The starting design was a 76-residue minibinder against a DUF4440 domain-containing protein from Chloroflexota.

Target sequence: MTHHPAIQEVIDLHTFFEAWLGGALPATDAAFARFMDATDPGFTLIGPDGATMHAAAVADWIRGAHATRPGFRLWTTDHQLCYADGVCALVTYLEWQMRDGVTTCRISTALFVAAPGAPNGFAWRHVHETWRTPG

Starting design: MLTEEEKGSKKREHKFLKKQMKKTKKKIKKAKNADERINAFAQFLFILNYFPGVDLDDELRELLQELEDAVEESSQ

In silico complex, binder last:
Amino acid sequence: MTHHPAIQEVIDLHTFFEAWLGGALPATDAAFARFMDATDPGFTLIGPDGATMHAAAVADWIRGAHATRPGFRLWTTDHQLCYADGVCALVTYLEWQMRDGVTTCRISTALFVAAPGAPNGFAWRHVHETWRTPG
Amino acid sequence: MLTEEEKGSKKREHKFLKKQMKKTKKKIKKAKNADERINAFAQFLFILNYFPGVDLDDELRELLQELEDAVEESSQ
């Protein structure tokens, strides 16, 4: 089944985060480029507790967190393409995280911009998340 | 009982979280107002939210308390 490229980017980047934080990828700039190549320079996010962060701050902590979570599971479900045109896409999805029997879930809204050089042709521009009780 | 690989992982986790808490403390001290202090703490919580199931030892719990105190004290 074929997803819209922005939905595929949601899936692929979370697969990257799982592998990076879990230690399955080498701690190299080449491996980390998967995140950097997908991220618009103007990227911002609002986390489930109201934190705001810019692209540089997000990159910094993710780079530093390499291999800190062996066995960490991170995946997404319930992707919906809420809006798309030739220049942007808006996707919602559930983000699941689990380790040591503890599971959390967020509902996330992501705005993408078309970026031909990005892995899936769309770059992350903004994310807004809220907590969701795991079901 | 932890394997050697699990002990190494716990050490990396501890070192990373300690570093993030210290960075957060510096951000709180440099903040211009209460909103910036609250946001700095929330940014740490955002990072911590990628560590479900983490068991903070006494050292990290004390650092977390220091962060909470720094945000609260500056609100006065």
């Amino acid at each position: 089944m074929t997803h819209h490229p922005a939905i595929q980017e949601v899936i692929d980047l979370h697969t990257f985060f799982e592998a990076w934080l879990g230690g399955a990828l080498p701690a190299t700039d080449a491996a980390f480029a998967r995140f950097m190549d997908a991220t618009d320079p103007g990227f911002t996010l609002i986390g489930p507790d109201g934190a705001t962060m810019h692209a540089a701050a997000v990159a910094d902590w993710i780079r530093g967190a390499h291999a800190t979570r062996p066995g960490f599971r991170l995946w997404t479900t319930d992707h919906q393409l809420c809006y798309a045109d030739g220049v942007c896409a808006l996707v919602t999805y559930l983000e699941w995280q689990m380790r040591d029997g503890v599971t959390t879930c967020r509902i996330s809204t992501a705005l993408f911009v078309a970026a031909p050089g990005a892995p899936n042709g769309f770059a992350w521009r903004h994310v807004h998340e809220t907590w969701r009780t795991p079901g | 009982m932890l394997t050697e690989e699990e002990k190494g992982s716990k050490k990396r986790e501890h070192k990373f979280l300690k570093k993030q808490m210290k960075k957060t403390k510096k951000k709180i001290k440099k903040a211009k107002n209460a909103d910036e202090r609250i946001n700095a703490f929330a940014q740490f919580l955002f990072i911590l939210n990628y560590f479900p199931g983490v068991d903070l030892d006494d050292e990290l719990r004390e650092l977390l308390q220091e962060l909470e105190d720094a945000v609260e004290e500056s609100s006065q």

All structures and outcomes described here were computed, and none was measured.

The binder's second helix lay across the target's strands, setting Phe46, Ile47 and Tyr50 against the target's helical Trp61. The following loop brought Phe51 and Pro52 to target Arg69. From the binder's first helix, Phe16 rested on target Gly64, Ala65 and Thr68, while Glu13 and Lys23 formed salt bridges.

## Design 1

Phe51→Met and Gly53→Arg altered the binder's loop, where Phe51 had rested on target Thr68 and Arg69, and Gly53 had grazed target Arg99 and Val102. The result was expected to be a much weaker binder, and no reliable pose emerged. Losing the ring or adding positive charge near target arginines could each have been responsible.

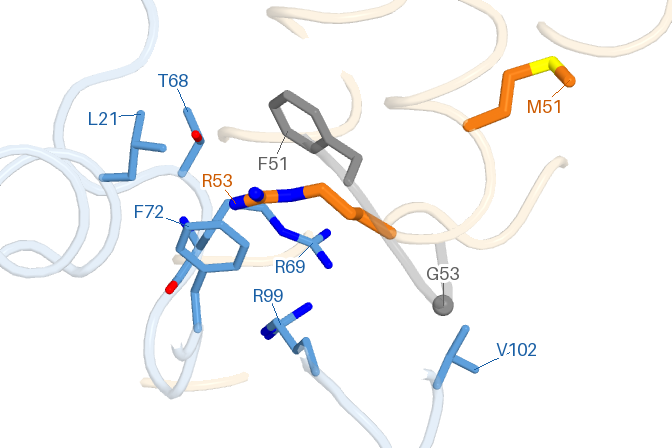
Phe51→Met and Gly53→Arg overlaid on the earlier pose, with old side chains gray, new ones orange and target residues, including Thr68, Arg69 and Arg99, blue. These views use one predicted model apiece and draw its polar contacts as dashes; the text follows the consensus of the predictions, so the two can differ.

## Design 2

Glu13→Asn replaced the salt-bridge partner of target Arg69 and Arg99, while Asn49→Met replaced a residue that hydrogen-bonded to target Asp49 and touched target Trp131. A far weaker binder was predicted. It could not be placed with confidence, plausibly because both helices had given up polar interactions.

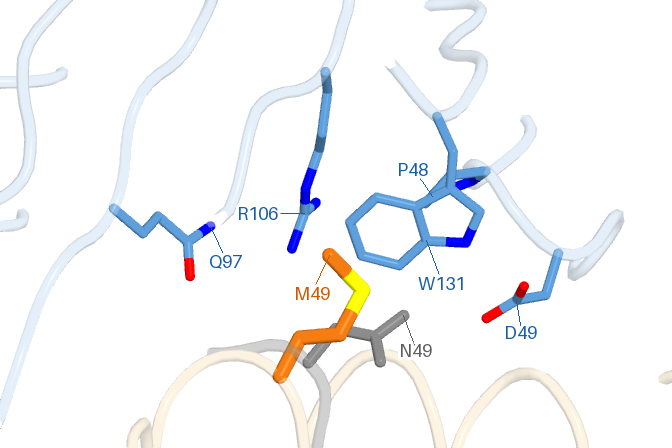
Asn49→Met overlaid on the earlier pose, near target Asp49 and Trp131.

## Design 3

Arg12→Asp and Gln43→Leu changed residues that hydrogen-bonded to the target backbone, at Ala67 and Thr52 respectively. Gln43 also lay against target Met53. This design was expected to bind much more weakly. Leu43 kept the Met53 contact and binder Leu45 reached target Asp49, but Asp12 only brushed target Thr68. Both hydrogen bonds were gone, which may have contributed.

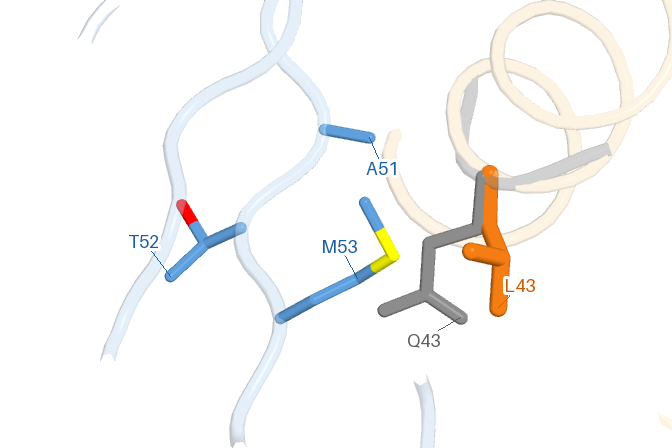
Gln43→Leu beside target Ala51, Thr52 and Met53.

## Design 4

Glu13→Asp shortened the acid paired with target Arg69 and Arg99, and Lys23→Ala removed the charge paired with target Asp60. The prediction was a much weaker binder, without a dependable pose. Aspartate may have been too short to reach the arginines, leaving the first helix without either electrostatic anchor.

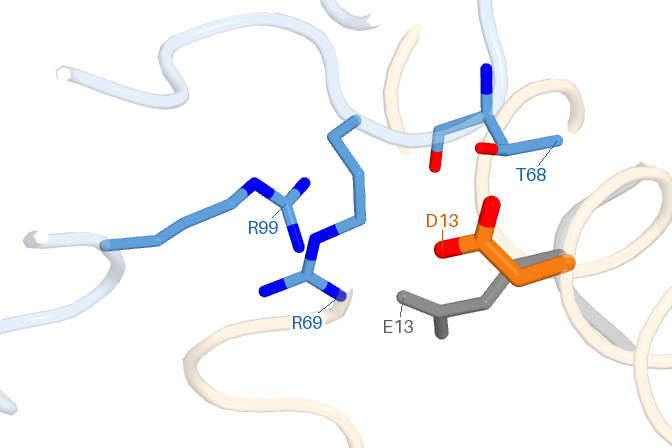
Glu13→Asp overlaid on the earlier pose, near target Arg69 and Arg99.

## Design 5

Arg12→Gly removed the side chain bonded to the backbone of target Ala67, and Ala42→His enlarged a residue resting on target Ala51. Expected binding was about the same, so the starting sequence remained the working design. Gly12 scarcely met the target. His42 kept its packing and hydrogen-bonded to the backbone of target Asp49, while binder Ser9 bonded to target Arg99. These gains may have offset the loss.

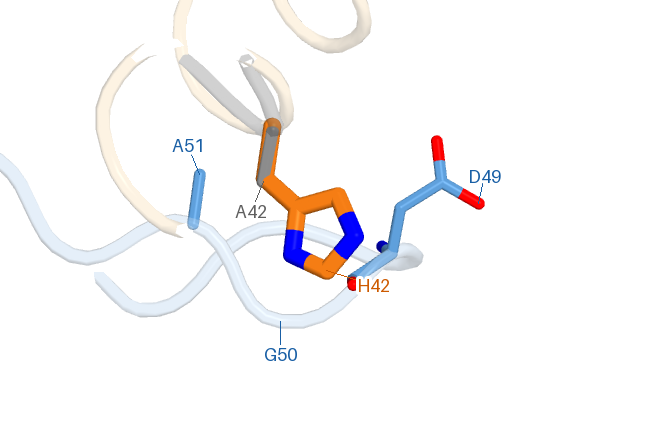
Ala42→His beside target Asp49, Gly50 and Ala51.

## Design 6

Gln43→Val and Tyr50→Phe removed polar groups from the second helix. Gln43 had contacted target Thr52 and Met53, while Tyr50 had packed against target Trp61, Gln97 and Arg106 and hydrogen-bonded to target Glu95 and Arg106. The pair was expected to make a stronger binder, which became the working design.

Val43 still touched target Met53. Phe50 kept the ring's packing and gained a backbone hydrogen bond to target Arg69, and binder Pro52 reached target Gln97. Burying a polar group costs its interactions with water, and the old hydrogen bonds may not have repaid that cost. Neither substitution could be credited alone.

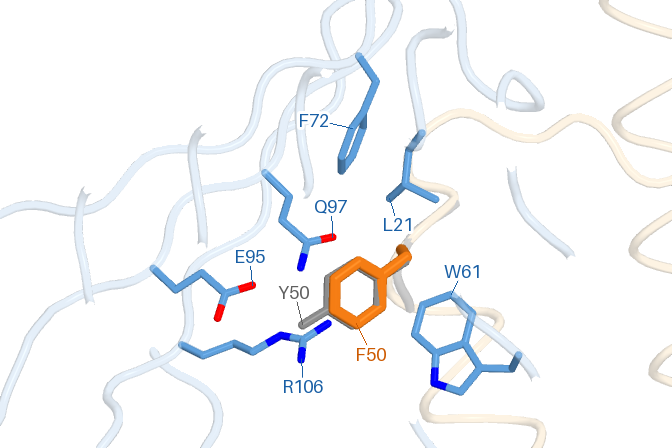
Tyr50→Phe among target Trp61, Glu95, Gln97 and Arg106.

## Design 7

Phe46→Tyr added a hydroxyl to the ring lying on target Leu45, Gly47, Pro48, Met53 and Trp61. Pro52→Ile changed a loop residue touching target Phe72, Gln97, Met98 and Val102. A stronger binder was expected, and both substitutions were carried forward.

Tyr46 kept the same neighbours. Ile52 preserved the backbone hydrogen bond to target Arg69 and packed against target Gln97 and Val102, while binder Phe16 gained contact with target Trp61. These modest shifts did not clearly explain the gain.

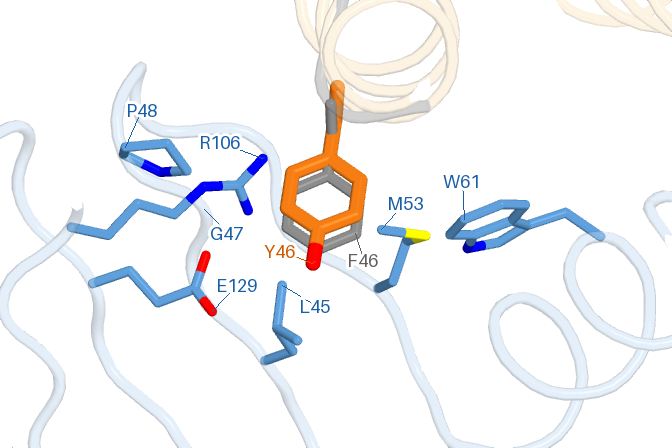
Phe46→Tyr among target Leu45, Pro48, Met53 and Trp61.

## Design 8

Phe16→Ile replaced the ring covering target Trp61, Gly64 and Ala65, and Lys23→Leu replaced the partner of target Asp60. This was expected to be a far weaker binder than the working design, and its placement was uncertain. The salt bridge was no longer possible, and a branched side chain may have fitted the shallow helical surface poorly.

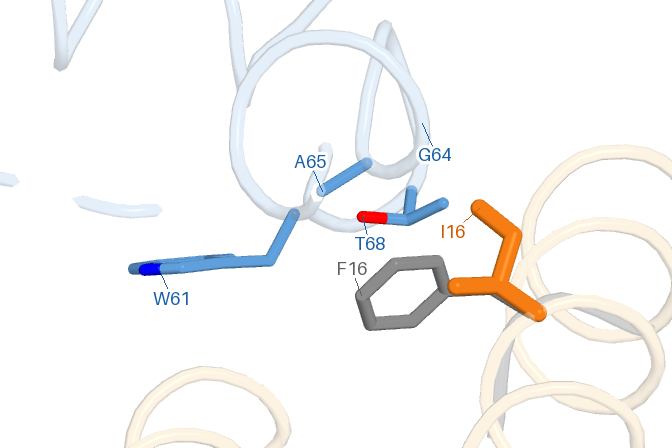
Phe16→Ile overlaid on the earlier pose, against target Trp61, Gly64 and Ala65.

## Design 9

Val43→Pro changed the contact with target Met53, and Phe51→Ile the contact with target Thr68 and Arg69. Much weaker binding was predicted, with no trustworthy pose. Proline lacks the amide hydrogen a helix needs and may have distorted the second helix, though losing the loop's ring could also have mattered.

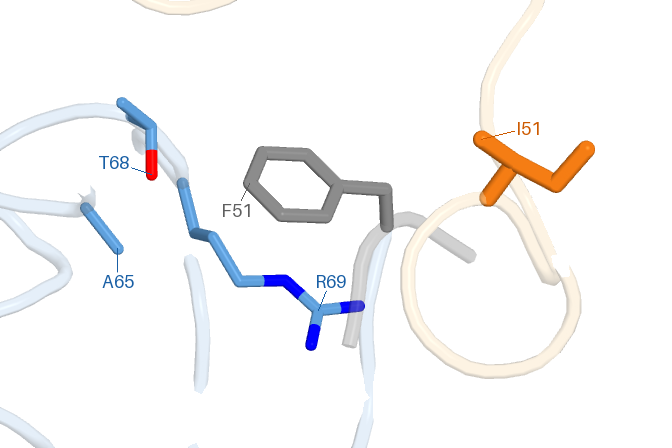
Phe51→Ile near target Ala65, Thr68 and Arg69.

## Design 10

Phe16→Val shrank the residue over target Trp61, Gly64 and Ala65, while Phe51→Tyr extended the ring beside target Thr68 and Arg69. The design was expected to be a much weaker binder. No convincing complex emerged. Valine probably covered too little surface, and the new hydroxyl may have been hard to accommodate.

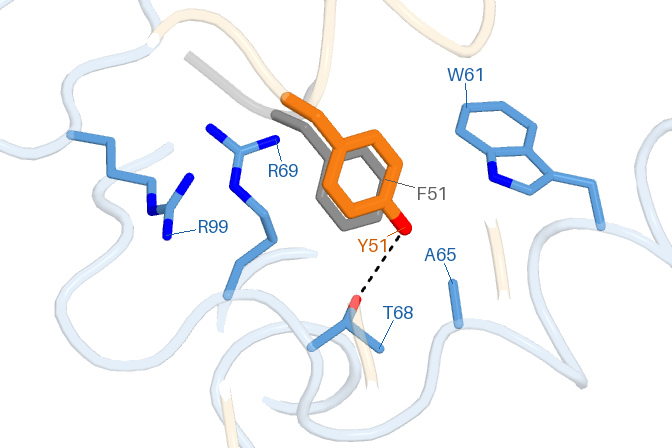
Phe51→Tyr near target Ala65, Thr68 and Arg69.

## Design 11

Gln20→Trp and Val54→Glu changed peripheral residues that had only skimmed target Trp61 and Arg69, respectively. A far weaker binder was expected. Yet Trp20 packed against target Asp60 and Trp61, Glu54 paired with target Arg99, and binder Tyr46 and Phe50 gained contacts. Binder Ile52 lost its backbone hydrogen bond to target Arg69, suggesting that the additions came at the price of a displaced loop.

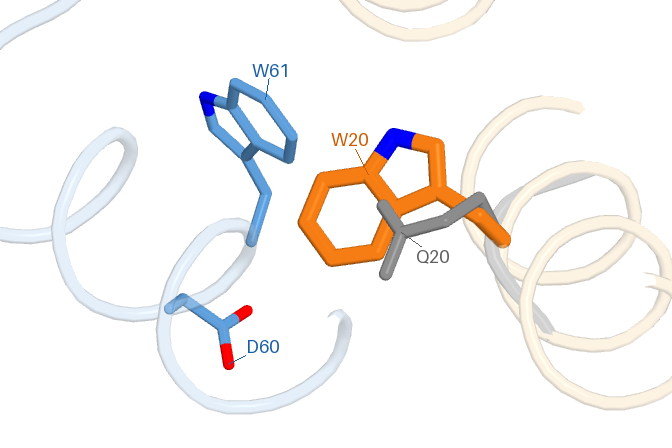
Gln20→Trp beside target Asp60 and Trp61.

## Design 12

Val43→His put a polar ring by target Met53, and Ile52→Met lengthened the side chain on target Gln97 and Val102. Predicted binding was much weaker. His43 still touched Met53, Met52 shifted to target Val102 and Thr104, and binder Tyr46 bonded to target Arg106. Binder Asn39 lost a hydrogen bond to target Thr52, perhaps because histidine crowded it from one helical turn away.

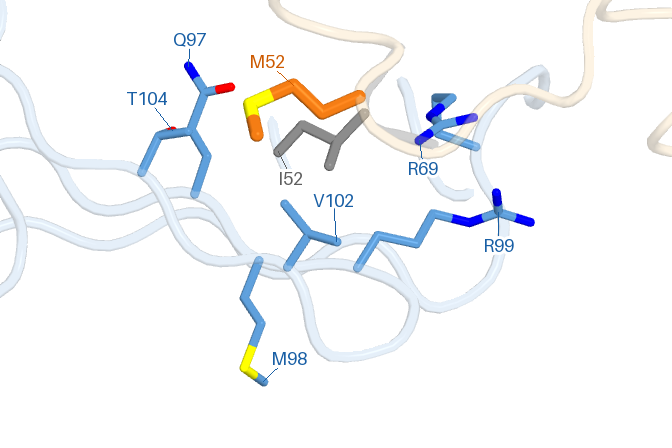
Ile52→Met among target Arg69, Gln97, Val102 and Thr104.

## Design 13

Val43→Gln restored the original residue beside target Met53, and Phe51→Leu replaced the ring on target Thr68 and Arg69. The outcome was a much weaker expected binder with no settled pose. Since Gln43 had been compatible with the starting pose, suspicion fell mainly on leucine, which offers no flat face to an arginine.

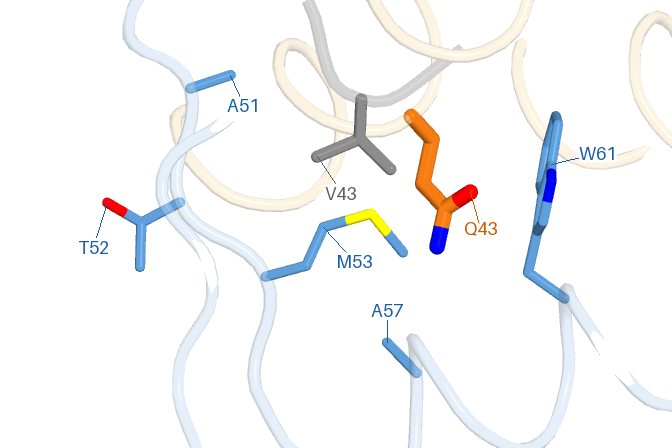
Val43→Gln near target Thr52, Met53 and Trp61.

## Design 14

Phe16→Ala left a methyl group facing target Trp61, Gly64 and Ala65, and Phe51→Tyr again altered the contact with target Thr68 and Arg69. This design was expected to bind far more weakly and could not be reliably positioned. Lost packing at position 16 was a likely cause, but the tyrosine's share remained unknown.

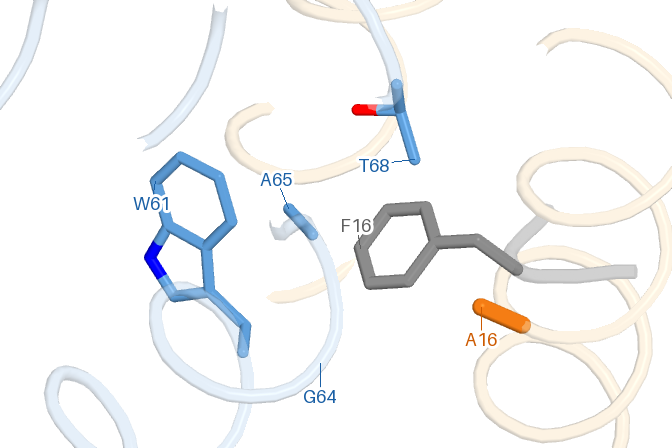
Phe16→Ala overlaid on the earlier pose, facing target Trp61, Gly64 and Ala65.

## Design 15

Ser9→Ala and Lys22→Leu both lay in the first helix, where Ser9 had touched target Pro70 and Lys22 had no consistent target partner. The result was expected to be a stronger binder and became the working design. Ala9 stayed on Pro70 and Leu22 made no lasting contact, so the interface offered no clear explanation. Both residues favor helices and may have steadied the binder's fold.

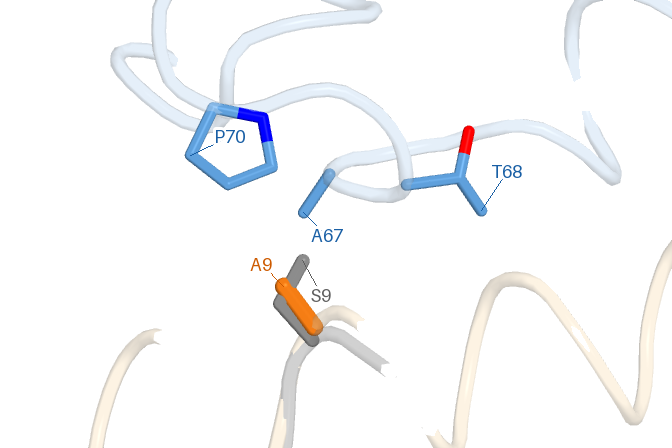
Ser9→Ala beside target Ala67, Thr68 and Pro70.

## Design 16

Phe16→Leu and Ile47→Lys changed two residues packed against target Trp61. Together they were expected to give a much weaker binder. Leu16 kept the ring's neighbours, Lys47 lay on target Met53 and Trp61, and the first helix gained contacts. However, binder Asn39 and Asn49 lost their hydrogen bonds to target Thr52 and Asp49. A charge in this hydrophobic patch may have unseated the second helix.

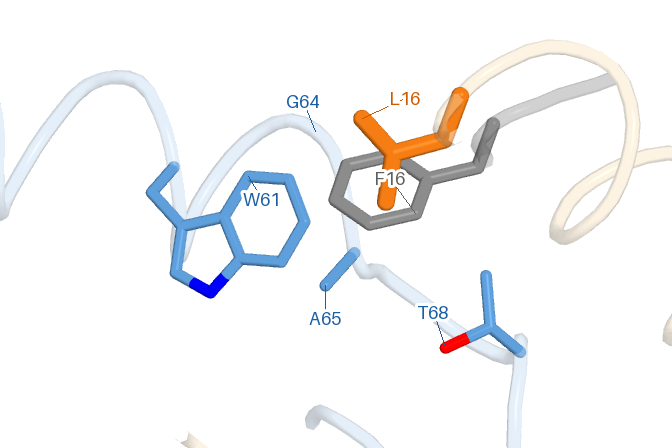
Phe16→Leu against target Trp61, Gly64 and Ala65.

## Design 17

Tyr46→Phe and Ile52→Pro reversed the substitutions of design 7. Tyr46 had occupied the patch around target Pro48 and Met53, and Ile52 had touched target Gln97, Met98 and Val102. An about equally strong binder was expected, and the working design kept Tyr46 and Ile52. The contacts survived, with Pro52 also reaching target Phe72. The pair's earlier advantage may therefore have been marginal or dependent on the surrounding sequence.

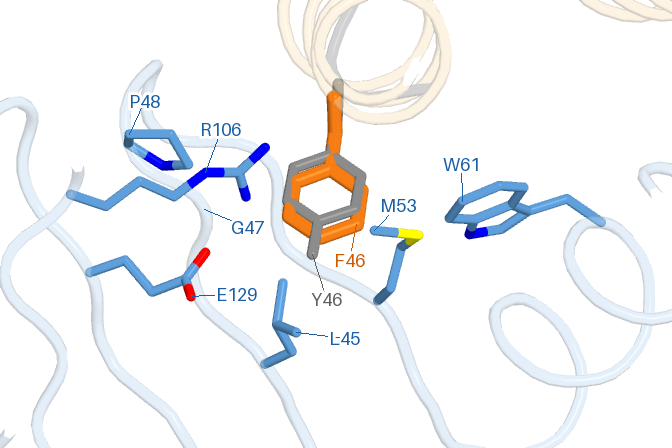
Tyr46→Phe among target Leu45, Pro48, Met53 and Trp61.

## Design 18

Arg12→Asp reversed the charge of the residue bonded to the backbone of target Ala67, and Phe51→Met replaced the ring on target Thr68 and Arg69. A far weaker binder was predicted. Asp12 hardly reached the target. Met51 packed against and backbone-bonded to target Arg69 but no longer covered Thr68, and new polar contacts elsewhere did not compensate. Because design 5 had tolerated losing Arg12, the missing ring or the aspartate itself seemed the likelier cause.

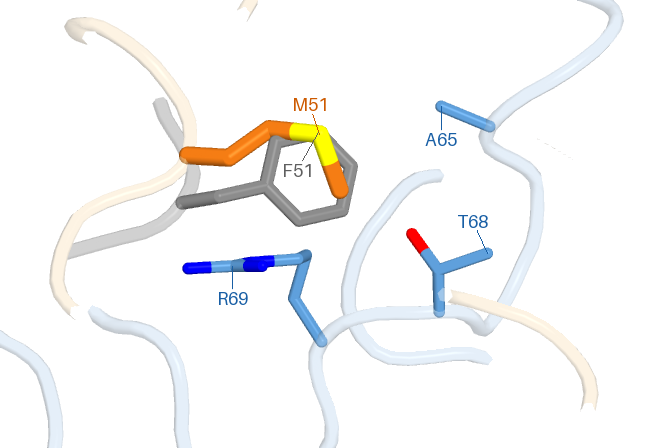
Phe51→Met near target Ala65, Thr68 and Arg69.

## The resulting design and the target's preferences

The best was design 15, which carried Ser9→Ala, Lys22→Leu, Gln43→Val, Phe46→Tyr, Tyr50→Phe and Pro52→Ile. It was expected to be a much stronger binder than the start, with a confidently modelled interface.

Final sequence: MLTEEEKGAKKREHKFLKKQMLKTKKKIKKAKNADERINAFAVFLYILNFFIGVDLDDELRELLQELEDAVEESSQ

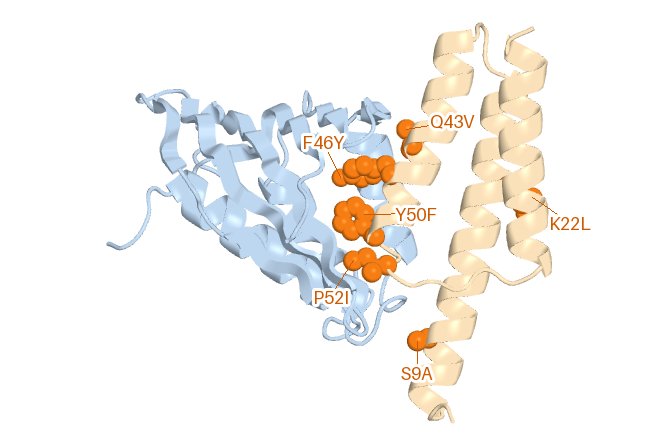
The whole final complex, with the target pale blue, the binder pale orange and side chains that differ from the start as orange spheres.

The predictions favored a hydrophobic centre around target Met53 and Trp61, supplied by binder Val43, Tyr or Phe at 46, Ile47 and Phe50. They also favored keeping Phe16 on the target helix and Phe51 against target Thr68 and Arg69. Every design that replaced either ring fared much worse, although each carried a second substitution. Binder position 52 accepted Ile or Pro, both preserving the backbone hydrogen bond to target Arg69.

Around that centre, the favored designs kept binder Glu13 and Lys23 paired with target Arg69 and Asp60, and binder Asn39 and Asn49 bonded to target Thr52 and Asp49. Helix-forming Ala9 and Leu22 were favored as a pair. Subject to the same caution about paired substitutions, the predictions argued against Asp at binder position 12, Pro or His at 43, Lys at 47, and extra peripheral contacts gained at the expense of the loop's hold on target Arg69.